Scientist: A loop phenylalanine, with a leucine beside it, stands out at this site on a right-handed parallel beta-helix repeat-containing protein from Haladaptatus.

The target, possibly one domain of that protein, is: MINASHVTVNGSGHTIKGRGVTDTTGVLVDNASGVSDVTIHSVRVVRWNRAIHVSNASSVTVRNVSAVRSTEGITVWNSSNVSIEHSRSARNLFGILVDNRSENVDYSTLHYYENQLNSTRGRGQVSS

The starting nanobody is: QVQLVESGGGLVQAGGSLRLSCAASGSTSNIYVMGWYRQAPGKQREVVATSTSGGSTGYADSVKGRFTISRDNDKNTVDLQMNNLKPEDTADYYCRASRDYGGRGGYDYWGQGTQVTVSS

Predicted starting complex, target first:
Amino acid sequence: MINASHVTVNGSGHTIKGRGVTDTTGVLVDNASGVSDVTIHSVRVVRWNRAIHVSNASSVTVRNVSAVRSTEGITVWNSSNVSIEHSRSARNLFGILVDNRSENVDYSTLHYYENQLNSTRGRGQVSS
Amino acid sequence: QVQLVESGGGLVQAGGSLRLSCAASGSTSNIYVMGWYRQAPGKQREVVATSTSGGSTGYADSVKGRFTISRDNDKNTVDLQMNNLKPEDTADYYCRASRDYGGRGGYDYWGQGTQVTVSS
């Protein structure tokens, strides 16, 4: 979990492998008070409910990552100025999901492979 | 261990609306994913809309803006509101529930299906 600002996480090409159980997240960027200026790079994230989840954040860069065999490959909730660069989302239910509250999210260089839904503009909480 | 029952299918004219409902019963405490898939004659089953208990929803491009999925985690139901229906939406619609997607022990449950026919 990354809950502090001004953080760079270098995965060094390693794999973070989960067991795919309910409510699990591989790489989480979140803080209820907000978090800013975070870079995550050079990591593979495999078999999670959420592989890479960015929430309540601003100025986040996700670079050279792979989100694989998860329910949600990459999710961006209530965040702004998020860049997903030279990355891959593969064999997930959701390739990338960006909620309606998020702004300025660039994922033009995200590569998709065998997801059920590649790119989706999702809602946050569904029960109303 | 989990049974899914769909309802709400039928015949409707193009431009019309239908609401599909799916109720899950049995051992439902660990269901994470609930959603709707469809299969037209001669085609592979495809995702229409899906949701997670954590609040994520997603739609196939062909139905965005016309279909709305809603989920009640307390009742273990998932509904699909289908508006502005087109003949291309004609298919058998299936409810799906799963404990997880990418893990080793994923349990997939499917309903029997409900037919939607959209006449031109």

How are edits to the binder judged?

Colleague: Structures and outcomes alike come from computer predictions, with nothing measured in a lab. Each variant is compared with the template, the best design so far.

Scientist: What about S56K/G58M in CDR2? S56 hydrogen-bonds to target E72, and G58 grazes target F94, L117 and T120.

Colleague: That is expected to hurt, and no reliable pose emerges. Lysine could complement glutamate, but either long side chain may lack room.

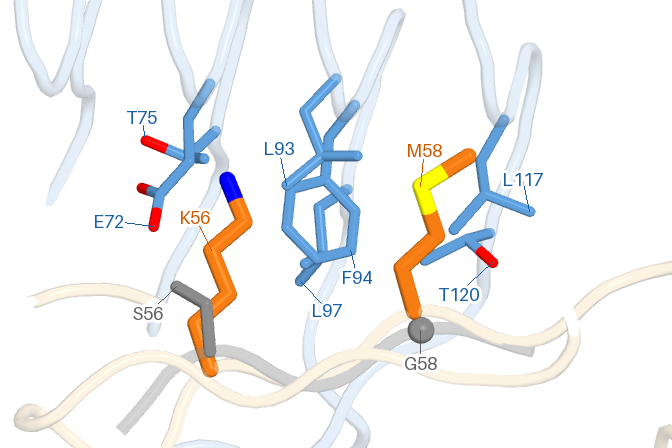
S56K/G58M is overlaid on the template's pose near target E72 and F94, with old side chains gray, new ones orange and target residues blue. Here and below, any dashes link polar atoms that lie close in one sampled model; the discussion ignores those that don't recur across predictions.

Scientist: And Y32R/T52S/Y101D? In CDR1, Y32 contacts target T22, N49, T71 and E72. T52 in CDR2 brushes target T71, E72 and F94, while Y101 in CDR3 meets target S70, T71, N92, L93 and Q116.

Colleague: The variant is predicted to diminish binding. It has no dependable placement, perhaps because charges replace two well-packed rings.

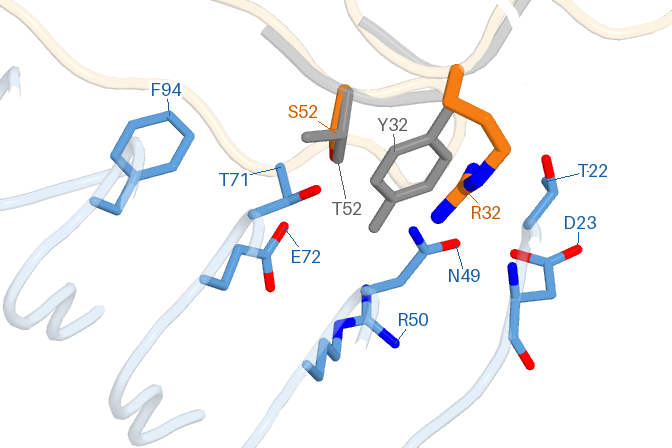
Y32R/T52S is overlaid on the template's pose near target T22, N49 and E72.

Scientist: What does T57Y do? This CDR2 threonine hydrogen-bonds to the backbone of target R123.

Colleague: It is predicted to boost binding greatly and becomes the template. Tyrosine only skims target F94, L97, T120, R123 and G124, while binder Y32 and T52 gain packing against target E72. The benefit may be partly indirect.

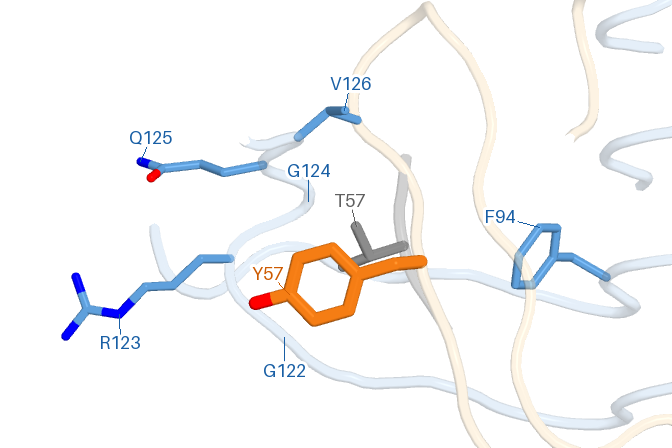
T57Y appears with target F94, R123 and G124.

Scientist: How about V33A/G55P? V33 in CDR1 rests on target L93, and G55 in CDR2 grazes target W77, G124 and Q125.

Colleague: The pair is expected to hurt badly. Proline packs against W77, but alanine hardly reaches L93, and binder Y32 and V47 lose contacts. Reduced hydrophobic cover or a stiffened loop could be responsible.

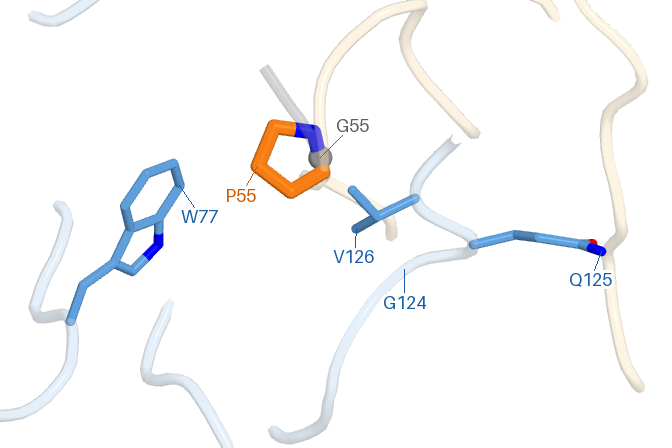
G55P is shown with target W77, G124 and Q125.

Scientist: And S56L, replacing the serine bonded to target E72?

Colleague: It is predicted to be strongly deleterious. Leucine lies against target E72, W77 and L97, and the backbone of binder R99 bonds to target T22. In this pose, those gains apparently cannot repay losing the serine's bond and binder T52's packing against E72.

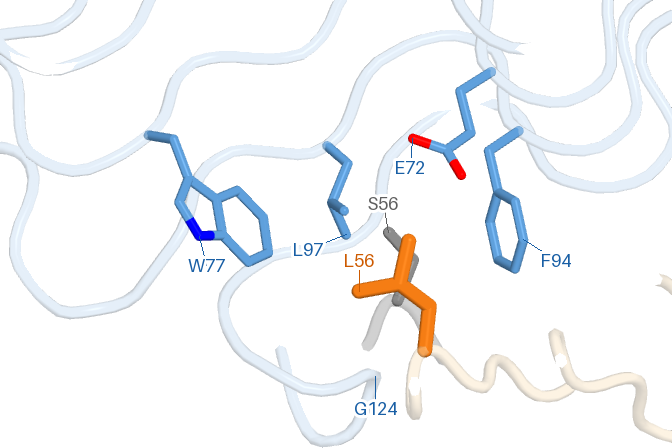
S56L appears with target E72, W77 and L97.

Scientist: What about S56L/Y101A/G103Q? S56 bonds to target E72, Y101 contacts target T71, N92, L93 and Q116, and G103 in CDR3 brushes target R69.

Colleague: This combination is expected to help, and all three edits carry forward. The pose shifts: A101 makes backbone hydrogen bonds with target G20 and T71 and nestles against target T22 and N49. Q103 spans target R69, S70, N92 and L93, while L56 meets target E72, F94 and L97. Binder Y32 switches its hydrogen bond from E72 to N49. Since S56L alone is unfavorable, the CDR3 pair seems to compensate, perhaps with alanine letting the backbone approach while glutamine takes over some of tyrosine's packing.

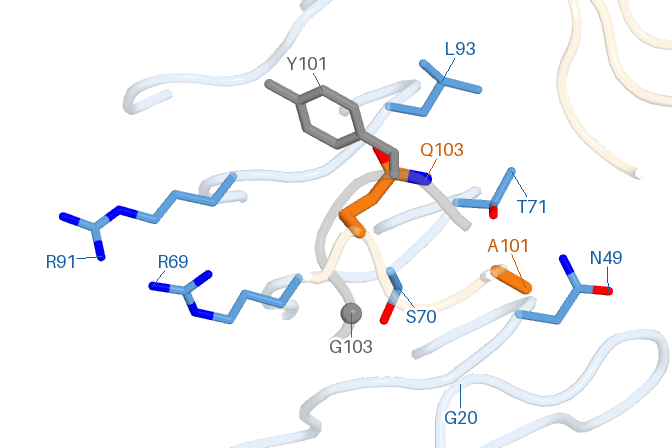
Y101A/G103Q appears near target G20, T71 and L93, with the old binder overlaid on the new pose.

Scientist: And Y57A/G58A/A101G? Y57 and G58 lightly touch target F94, and A101 bonds to target G20 and T71.

Colleague: Binding is predicted to diminish sharply. In a different pose, A58 packs against target L93 and F94, A57 grazes target L117, and G101 merely brushes target N56. Glycine's flexibility may loosen CDR3, though its effect isn't isolated.

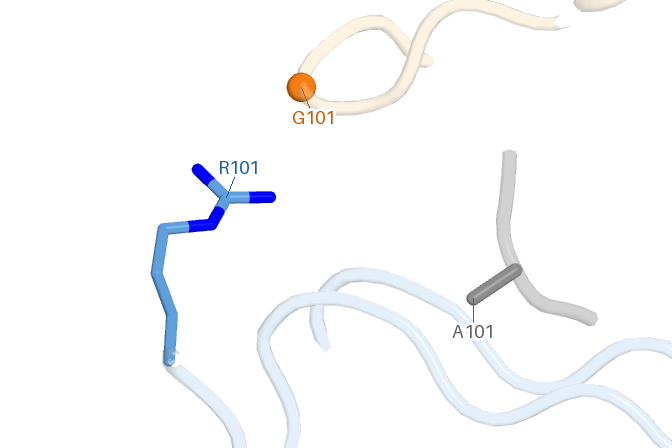
Binder edit A101G appears with target R101, with the old binder overlaid on the new pose.

Scientist: How does Y32H/D100A/R104K fare? Y32 contacts target T22, N49 and T71. In CDR3, D100 grazes target G20, and R104 lies against the like-charged target R47.

Colleague: It is predicted to be deleterious. H32 and A100 keep similar contacts, but K104 has no stable partner. The pose shifts, and A101 loses its bonds to T71 and its packing against T22, a plausible cause.

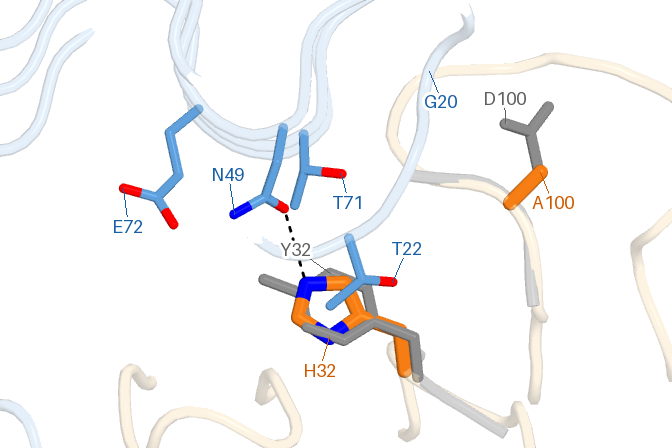
Y32H/D100A is shown with target G20, T22 and N49.

Scientist: And Y57N/G58Y/R104Y? Y57 brushes target F94 and T120, G58 brushes target F94 and L117, and R104 meets target R47.

Colleague: These are expected to hurt considerably. No trustworthy pose results, so crowding at binder position 58 is only a guess.

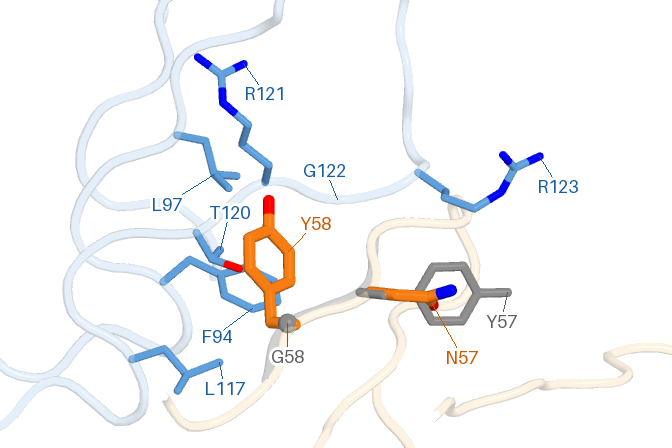
Y57N/G58Y is overlaid on the template's pose near target F94, L117 and T120.

Scientist: What of T50L/D100S/Q103D? T50 in CDR2 sits on target L93 and F94, D100 grazes target G20, and Q103 covers target R69, S70, N92 and L93.

Colleague: The set is predicted to diminish binding greatly. L50 adds target L117 and S100 makes only light contacts, while D103 just grazes target R47. Losing glutamine's broad packing may be the cost, and framework Y37 also loses packing against target Q116.

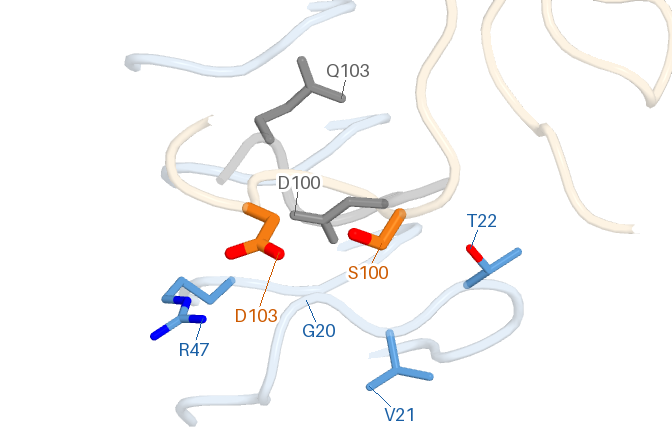
D100S/Q103D appears near target G20 and R47, with the old binder overlaid on the new pose.

Scientist: And V33I/R104D? V33 rests on target L93, and R104 on target R47.

Colleague: That is predicted to be beneficial and becomes the template. I33 keeps the L93 contact, D104 scarcely touches R47, and binder Q103 gains a hydrogen bond to target T71. Relieved charge repulsion, a fuller hydrophobic fit, or both could explain it.

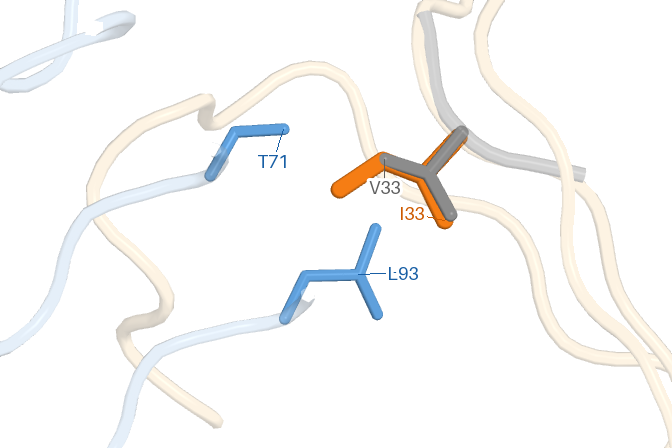
V33I is shown with target T71 and L93.

Scientist: What about S51G/G55S/Y57R in CDR2? S51 has no stable target contact, while G55 grazes target G124 and Y57 packs against it.

Colleague: It is predicted to be neutral, so the template stays. G51 remains out of contact, S55 brushes target Q125, R57 brushes target F94, and Q103 loses its bond to target T71. These positions may be peripheral enough to tolerate such edits.

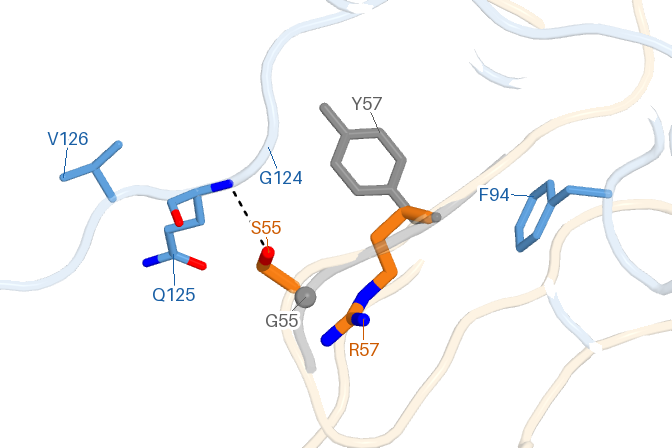
G55S/Y57R appears with target F94, G124 and Q125.

Scientist: And G58Y alone? The glycine lightly touches target F94 and L117.

Colleague: It is expected to hurt severely, leaving no reliable pose. Although a ring suits hydrophobic neighbors chemically, there is probably no space for one.

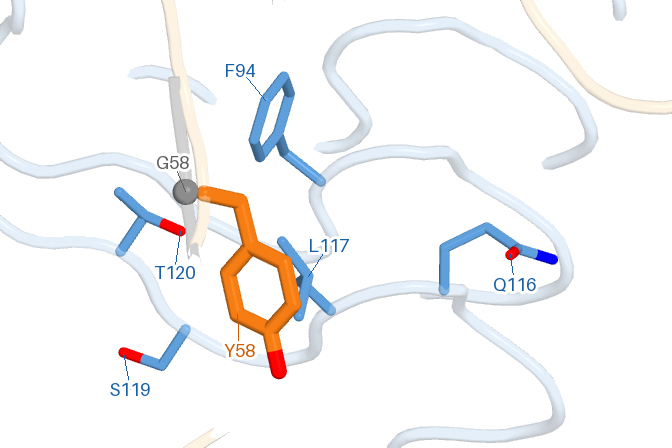
G58Y is overlaid on the template's pose near target F94 and L117.

Scientist: How about G58P/Y59F/G102S? G58 and its CDR2 neighbor Y59 graze target L117, and the backbone of G102 in CDR3 bonds to target R47.

Colleague: This variant is predicted to be highly deleterious. P58 packs against target F94 and L117, F59 against target Q125, and S102 against R47. Binder D104 gains salt bridges to target R47 and R69, but binder D100 loses its own to R47. Binder I33 and T50 lose packing against target L93 and F94 respectively, which may outweigh the gains.

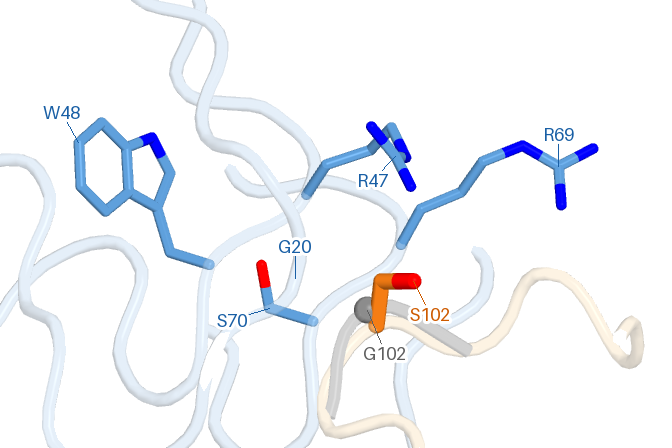
G102S is shown with target R47, W48 and R69.

Scientist: And G58H/A101R? G58 sits by target F94 and L117, and A101 contacts target G20, T22, N49 and T71.

Colleague: Together they are expected to hurt a great deal. The binder has no convincing placement, possibly because both edits force bulk into tight spaces.

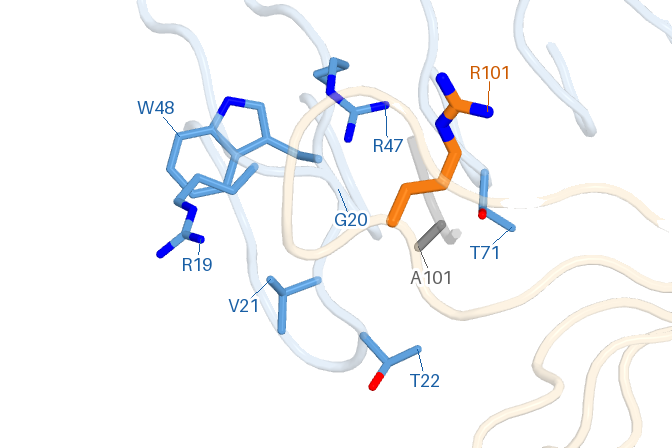
A101R is overlaid on the template's pose near target G20, T22 and T71.

Scientist: What does A101L do, given alanine's backbone bonds with target G20 and T71?

Colleague: It is predicted to diminish binding. Leucine packs against target G20, V21, T22 and N49 but loses the G20 bond, and binder Q103 loses contacts with target R69, S70 and T71. The extra bulk probably displaces the loop.

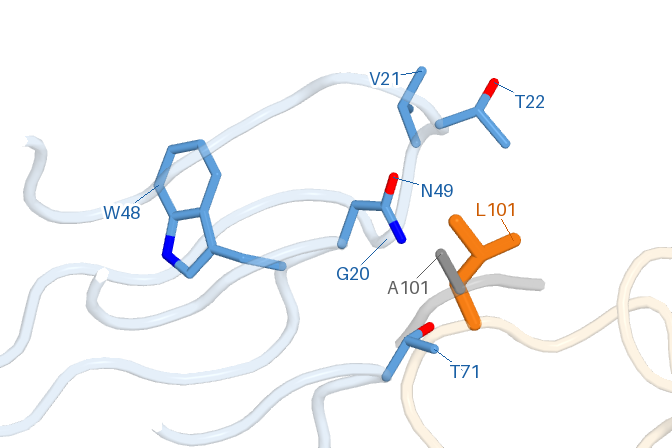
A101L appears with target G20, V21, T22 and N49.

Scientist: Which design is best overall?

Colleague: The template carrying V33I/S56L/T57Y/Y101A/G103Q/R104D is predicted to bind far better than the start, with a confidently modelled interface.

Its sequence is: QVQLVESGGGLVQAGGSLRLSCAASGSTSNIYIMGWYRQAPGKQREVVATSTSGGLYGYADSVKGRFTISRDNDKNTVDLQMNNLKPEDTADYYCRASRDAGQDGGYDYWGQGTQVTVSS

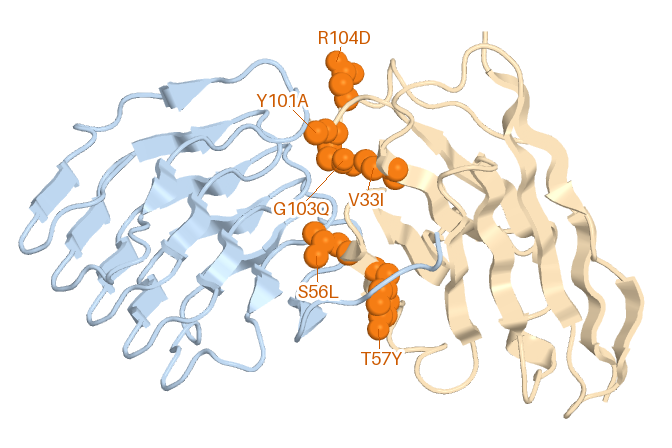
The final complex shows the target in pale blue and the binder in pale orange, with side chains that differ from the start as orange spheres.

Scientist: So what does this target want from a binder?

Colleague: The predictions favor moderately sized side chains over target L93, F94 and L117, supplied by binder I33, V47, T50 and L56, though that leucine is favored only alongside the CDR3 edits. Binder tyrosines Y32 and Y37 add packing and hydrogen-bond to target N49 and Q116 respectively. At binder position 57, tyrosine is preferred to threonine, although arginine is tolerated in one combination.

In CDR3, they favor a small alanine at 101, whose backbone pairs with target G20 and T71, and a long, neutral glutamine at 103. Binder D100 and the G102 backbone engage target R47, and aspartate at 104 avoids a like charge nearby. They disfavor replacing binder G58, enlarging A101, or adding contacts at the expense of those around target T71 and L93.